# Reading a nanobody interface through its mutants

The target is amino acid/amide ABC transporter ATP-binding protein 2 of the HAAT family, or possibly one domain of it: MLEVANVEAGYGKIQILNNLSLSAKENKLTLLIGPNGAGKSTLLKTIFGFVTPSKGSIRFQGEEISGLPSHKLANLGIGFLLQRVSVFPDLTIEENLKLGAWSFKKDSARVAQRIECMYEKFPILKQKRSESAGLMSGGQKRMLEIARTLMPGPRLILVDEPSAGLSPKIAKEVYRVLHELRDEGITLLMVDQNIRESIGYSDHVYVLERGQVSSESAADEIEKNLKQVVESWLKF

The starting binder is a nanobody (VHH): EVQLVESGGGLVQPGRSLTLSCAASGFPFEEWPMGWYRQAPGKQRELVAAIAGEGTWYADSVKGRFTISRDNAKNSIYLQMNSLRPEDTALYYCAAIDGWNNYQYWGQGTQVTVSS

Modelled complex:
Amino acid sequence: MLEVANVEAGYGKIQILNNLSLSAKENKLTLLIGPNGAGKSTLLKTIFGFVTPSKGSIRFQGEEISGLPSHKLANLGIGFLLQRVSVFPDLTIEENLKLGAWSFKKDSARVAQRIECMYEKFPILKQKRSESAGLMSGGQKRMLEIARTLMPGPRLILVDEPSAGLSPKIAKEVYRVLHELRDEGITLLMVDQNIRESIGYSDHVYVLERGQVSSESAADEIEKNLKQVVESWLKF
Amino acid sequence: EVQLVESGGGLVQPGRSLTLSCAASGFPFEEWPMGWYRQAPGKQRELVAAIAGEGTWYADSVKGRFTISRDNAKNSIYLQMNSLRPEDTALYYCAAIDGWNNYQYWGQGTQVTVSS
Repeated sequence: MLEVANVEAGYGKIQILNNLSLSAKENKLTLLIGPNGAGKSTLLKTIFGFVTPSKGSIRFQGEEISGLPSHKLANLGIGFLLQRVSVFPDLTIEENLKLGAWSFKKDSARVAQRIECMYEKFPILKQKRSESAGLMSGGQKRMLEIARTLMPGPRLILVDEPSAGLSPKIAKEVYRVLHELRDEGITLLMVDQNIRESIGYSDHVYVLERGQVSSESAADEIEKNLKQVVESWLKF
Repeated sequence: EVQLVESGGGLVQPGRSLTLSCAASGFPFEEWPMGWYRQAPGKQRELVAAIAGEGTWYADSVKGRFTISRDNAKNSIYLQMNSLRPEDTALYYCAAIDGWNNYQYWGQGTQVTVSS
């Protein structure tokens, strides 16, 4: 589980997160929604050590992780599926997968085993394993990015707008995959603007406004608890 | 705007070592894959080393001799080149990858010449 308590963070003189508190419960998919500029991506980057908080605390499985660099967070079992960046286009699909195995790269048997697990979960990656990652469609790149993030076997995955730039059909498949990861025991904290689809795959929803949590609800009770907020967002 | 500035090239004797540096700005440095490419006279530009997150990759021709590293505090990547050979003579480029848009940003390059 992840606990974010009273966190303040931003970029230089611009503070984006303003006394923000929330939690991601173990084995659940927690969704963050809100307008652009509300602090959703900044929160994920602050958790993963790309942004250092000026105040507050972030705890992972009871341990303080605030201000740790990203490689230490990755070693603790925290993965990050970035919105815009993860594959190296001039490397093959298999070479990109191997980048995710950095902490055990000398264990060739474990690397091979993890790769085969990814090929079983994502058959298209096996089919194209010797092809350049730069030749993949946006949806196929997304599957490769997910597979690479899974290579070390993370406990928590931070997910930044996983369907951005994808067709509705491919977006739905991405959400299905993420939901299946949650069913397999992975904890997810996801930010998204595709509210209609993402809520359906979520367990709990936080609404962020101006760097703060303005409301929250269990996903299966969202019409009861957040009706006006959800209707406001769905009209856009 | 993305800026990449290479330095550290020069003339060295075979068997010696050289460290290339690339100072970067204008993008989320810790998030983007980066690499070192080289282009020898009359040859195509080739990737010699890559870094993405904590993962590294090396071309077979340099494996065991070259080491790529990243210093997030200085927004810089480095290429430690050991046991240099005349075949390593090339213009070396730093590159940063916007993997979402499949777009590569390049520095101006730094010349490495290995000769006796």

The site includes a target loop carrying Phe88, Pro89, Asp90 and Leu91, along with helical residues such as His71, Glu95 and Lys141. Numbering is sequential along each chain and follows no antibody scheme. All structures, and all verdicts on binding, are computed rather than measured. Each mutant is made from the baseline, the best binder so far, and compared with it.

## A50F and T56Y

Binder Ala50 rests on target Phe88, while binder Thr56 grazes target Leu99 and Lys105. What happens when both become aromatic?

The result is a large predicted loss, with no reliable binding pose. A ring at position 50 may crowd Phe88, though neither mutation is tested alone.

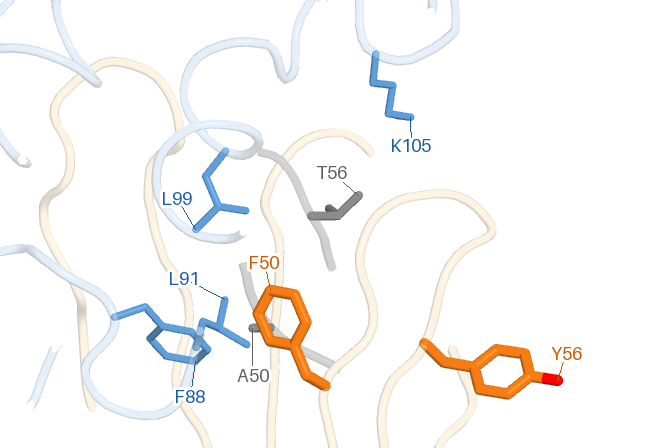
A50F and T56Y are shown with target Phe88, Leu91, Leu99 and Lys105, with old side chains gray, new ones orange and target residues blue. The close-ups each come from a single predicted structure, whose polar contacts are dashed; the text counts only contacts that most of the models share.

## G55A and W100E

Binder Gly55 skims target Leu99 and Trp102, and binder Trp100 lies against target Arg84, Ala164 and Gly165. How do alanine and glutamate fare in their places?

They bring a large predicted loss, and the nanobody cannot be placed with confidence. Losing tryptophan's broad packing surface is a plausible cause.

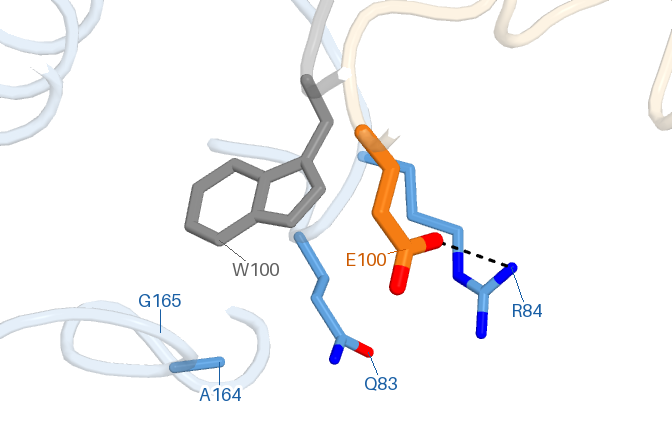
W100E is shown with target Gln83, Arg84, Ala164 and Gly165.

## A52R and E54F

In the binder's CDR2, Ala52 hardly reaches target Leu99, and Glu54 sits against target His71 and Trp102. What do arginine and phenylalanine do here?

Together they give a large predicted gain and become the baseline. Arg52 forms a salt bridge with target Glu145, hydrogen-bonds to the backbone of target Ser86, and packs against target Val85 and the like-charged Arg148. Phe54 contacts target Ser70, His71 and Trp102.

Elsewhere, the backbone of binder Gly99 bonds to target Lys141, and binder Trp100 trades target Arg84 and Ala164 for Gly138 and Leu166. Filling space at 52 and matching aromatic neighbors at 54 may both contribute.

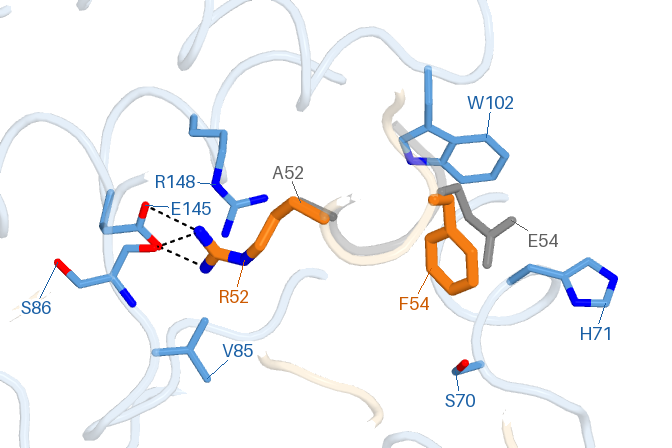
A52R and E54F are shown with target His71, Ser86, Trp102, Glu145 and Arg148.

## A50S and W100V

Binder Ala50 touches target Phe88. Binder Trp100 now meets target Ser86, Gly138, Arg142 and Leu166, and its backbone bonds to target Lys141. What follows from serine and valine?

A large predicted loss follows, without a dependable pose. Valine is probably too small to cover tryptophan's patch, and serine's hydroxyl may suit Phe88 poorly.

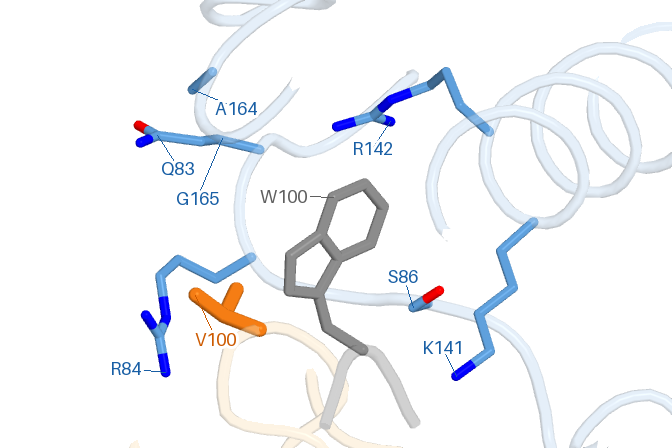
W100V is laid onto the earlier design's pose beside target Ser86, Lys141 and Arg142.

## G35K and R52G

Binder Gly35 lies at the edge of target Phe88, while binder Arg52 engages target Val85, Ser86, Glu145 and Arg148. What if the first becomes lysine and the second glycine?

The predicted loss is large, and no convincing complex emerges. Glycine gives up the side-chain contacts at 52, and lysine may bury a charge beside Phe88.

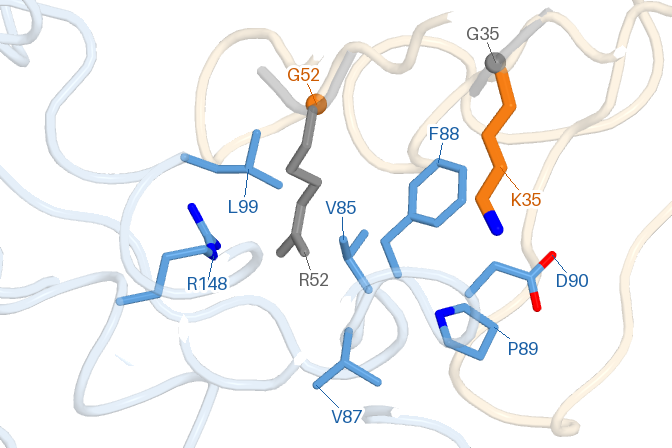
R52G and G35K are laid onto the earlier design's pose beside target Val85, Phe88, Asp90 and Arg148.

## F54T and T56M

Binder Phe54 leans on target Ser70, His71 and Trp102, and binder Thr56 hydrogen-bonds to target Lys105. How do threonine and methionine compare?

This mutant suffers a large predicted loss and has no trustworthy pose. The missing ring is a likely cause, although methionine also lacks the hydroxyl to bond with Lys105.

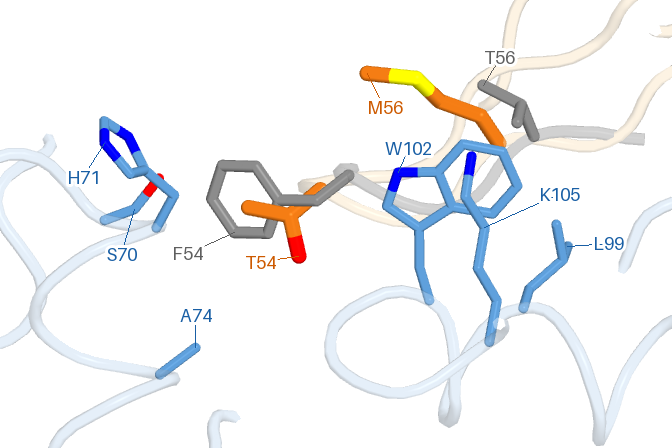
F54T and T56M are shown with target Ser70, His71, Trp102 and Lys105.

## R52Q

Binder Arg52 pairs with target Glu145, bonds to the backbone of target Ser86 and lies close to target Arg148. What does an uncharged glutamine change?

It yields a predicted gain and is carried forward. Gln52 keeps the Ser86 bond and both packs against and hydrogen-bonds to Arg148. Relief from charge repulsion apparently outweighs the lost salt bridge. Binder Glu31 also gains a salt bridge to target Lys45.

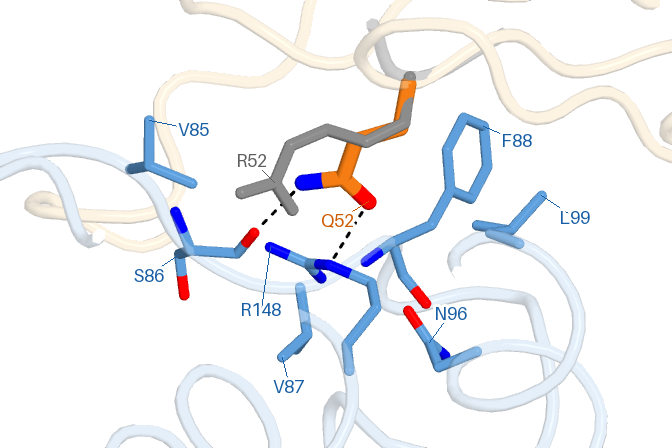
R52Q is shown with target Val85, Ser86, Phe88 and Arg148.

## A50Y and F54K

Binder Ala50 abuts target Phe88, and binder Phe54 meets target Ser70, His71 and Trp102. What is the effect of tyrosine and lysine?

The effect is a large predicted loss, leaving the pose uncertain. Tyrosine may be too bulky beside Phe88, and lysine may be a poor substitute for a flat ring.

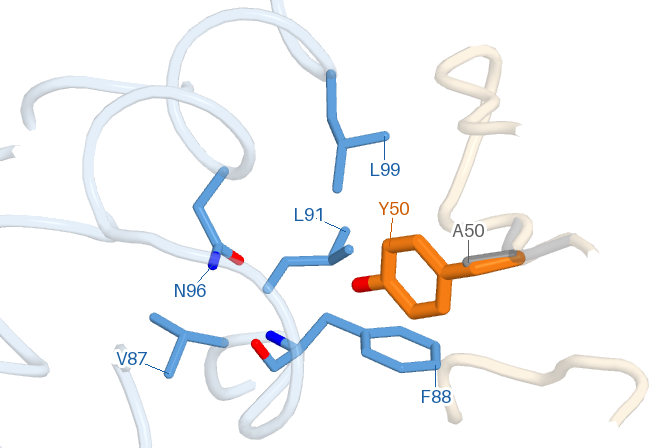
A50Y is laid onto the earlier design's pose beside target Phe88, Leu91 and Leu99.

## I51Y

Binder Ile51 makes only glancing contact with target Phe88. How does tyrosine do there?

Predicted binding is essentially unchanged, so the baseline stays. Tyr51 remains on the fringe, which probably explains the tolerance. Binder Thr56 loses its bond to target Lys105, suggesting that this bond matters little.

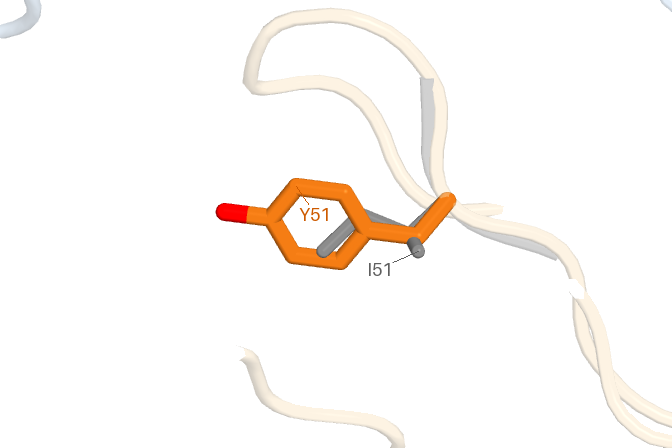
I51Y is shown with no target residue close enough to draw.

## G35L and N102D

Binder Gly35 just brushes target Phe88, and binder Asn102 hydrogen-bonds to target Lys141. What comes of leucine and aspartate?

The pair causes a large predicted loss. Leu35 packs against Phe88 and Asp102 forms a salt bridge with Lys141, so the new contacts do not explain it. Binder Leu47 does lose its hold on Phe88, possibly through crowding.

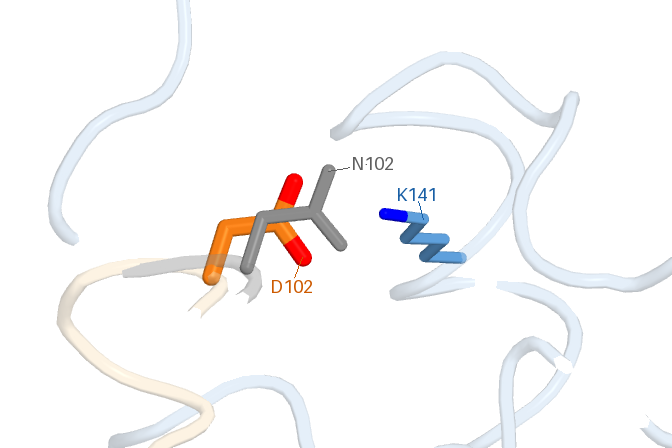
N102D is shown with target Lys141.

## I97L

Binder Ile97, in CDR3, sits on target Phe88 and Pro89. What happens with its isomer, leucine?

The mutation is predicted to be about neutral and is not kept. Leu97 retains only the packing with Pro89, so the Phe88 contact from this position seems dispensable.

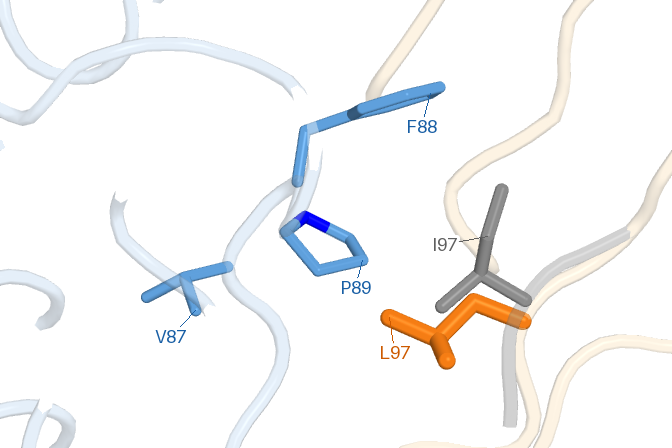
I97L is shown with target Val87, Phe88 and Pro89.

## Q52I and Q104N

Binder Gln52 hydrogen-bonds to target Ser86 and Arg148, while binder Gln104 now lightly touches target Pro89 and Asp90. How do isoleucine and asparagine perform?

They produce a predicted gain and set a new baseline. Ile52 gives up the hydrogen bonds and nestles against target Phe88, Leu99 and Arg148, while Asn104 scarcely reaches Asp90. Binder Pro28 and Trp32 also settle onto target Arg84. Nonpolar packing at 52 is a plausible reason, but the two mutations are not separated.

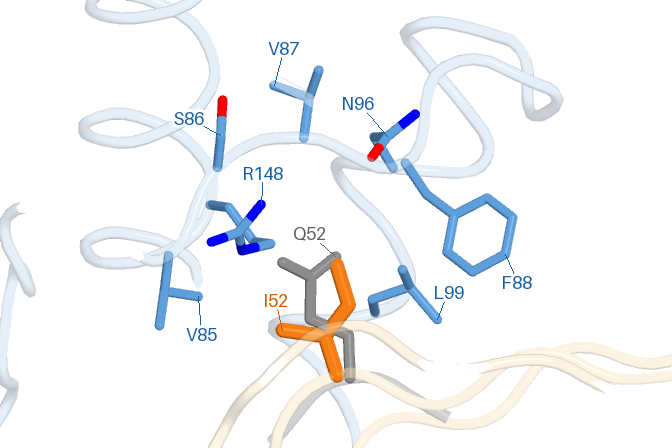
Q52I is shown with target Ser86, Phe88, Leu99 and Arg148.

## F54W and G55I

Binder Phe54 contacts target His71 and Trp102, and binder Gly55 grazes target Leu99 and Trp102. What if both grow larger?

The outcome is a large predicted loss, despite added contacts. Trp54 also reaches target Phe48, Ser70 and Ala74, and Ile55 presses on Leu99 and Trp102. However, binder Pro28, Pro33 and Leu47 lose their packing with target Arg84, Val85 and Phe88, respectively. The bulk may shift the nanobody, or the loop may need glycine's flexibility.

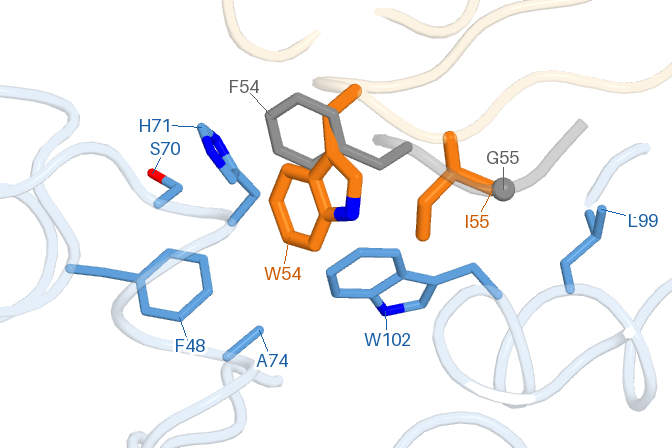
F54W and G55I are shown with target Phe48, His71, Leu99 and Trp102.

## I97F and N102M

Binder Ile97 covers target Phe88 and Pro89, and binder Asn102 bonds to target Lys141 and the backbone of target Gly134. Where do phenylalanine and methionine lead?

They lead to a predicted loss. Phe97 keeps the same partners, but Met102 finds no stable contact, so the missing hydrogen bonds are the likelier cause.

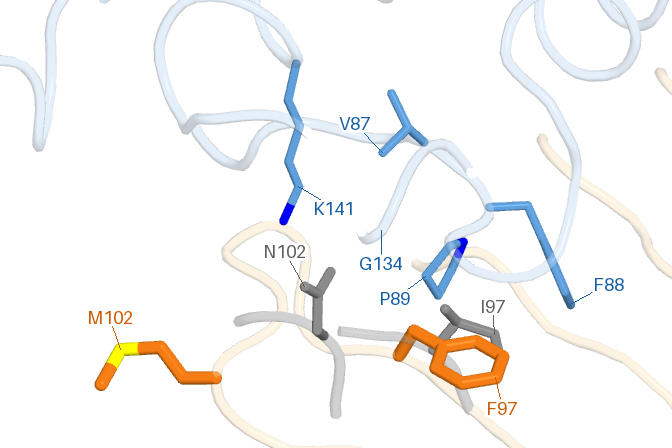
I97F and N102M are shown with target Phe88, Pro89, Gly134 and Lys141.

## P28Q

Binder Pro28, in CDR1, rests against target Arg84. What does glutamine do in its place?

Predicted binding holds about level, and the baseline stands. Gln28 only skims target Lys45, suggesting that proline's contact contributes little.

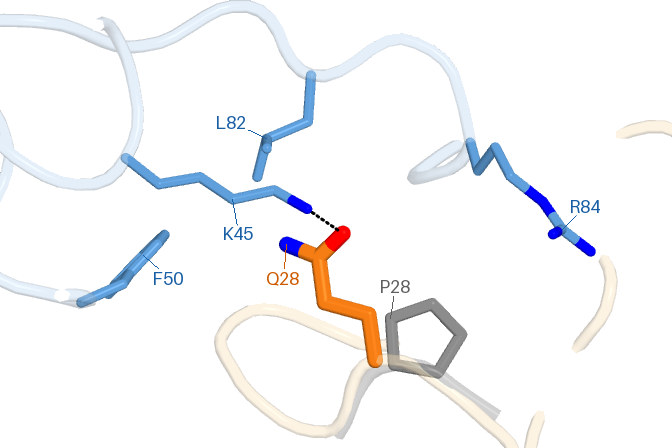
P28Q is shown with target Lys45, Phe50, Leu82 and Arg84.

## A52I, E54F and Q104N together

The best design carries these mutations, with a confidently modelled interface and a large predicted gain over the start: EVQLVESGGGLVQPGRSLTLSCAASGFPFEEWPMGWYRQAPGKQRELVAAIIGFGTWYADSVKGRFTISRDNAKNSIYLQMNSLRPEDTALYYCAAIDGWNNYNYWGQGTQVTVSS

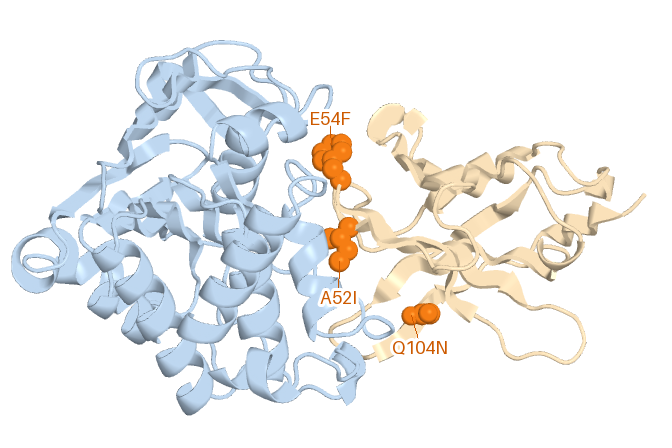
The final complex shows the target in pale blue and the binder in pale orange, with side chains that differ from the start as orange spheres.

## What this target wants from a binder

The predictions favor nonpolar packing around target Phe88, supplied by binder Leu47, Ala50, Ile52 and Ile97. Near target Arg148, position 52 does best with a medium-sized, uncharged side chain. The favored design also sets Phe54 against target His71 and Trp102, and Trp100 against target Gly138, Arg142 and Leu166.

Hydrogen bonds complete the modelled interface. Binder Asn102 and the neighboring CDR3 backbone hold target Lys141, while binder Tyr37 and Trp57, neither of them varied, bond to target Asp90 and Glu95.

Binder positions 28, 51 and 97 tolerate the single mutations tried. The predictions argue against enlarging Gly35, Ala50 or Gly55 and against replacing Phe54, Trp100 or Asn102, though that evidence comes entirely from paired mutations. Extra bulk or an added salt bridge does not by itself ensure a predicted gain.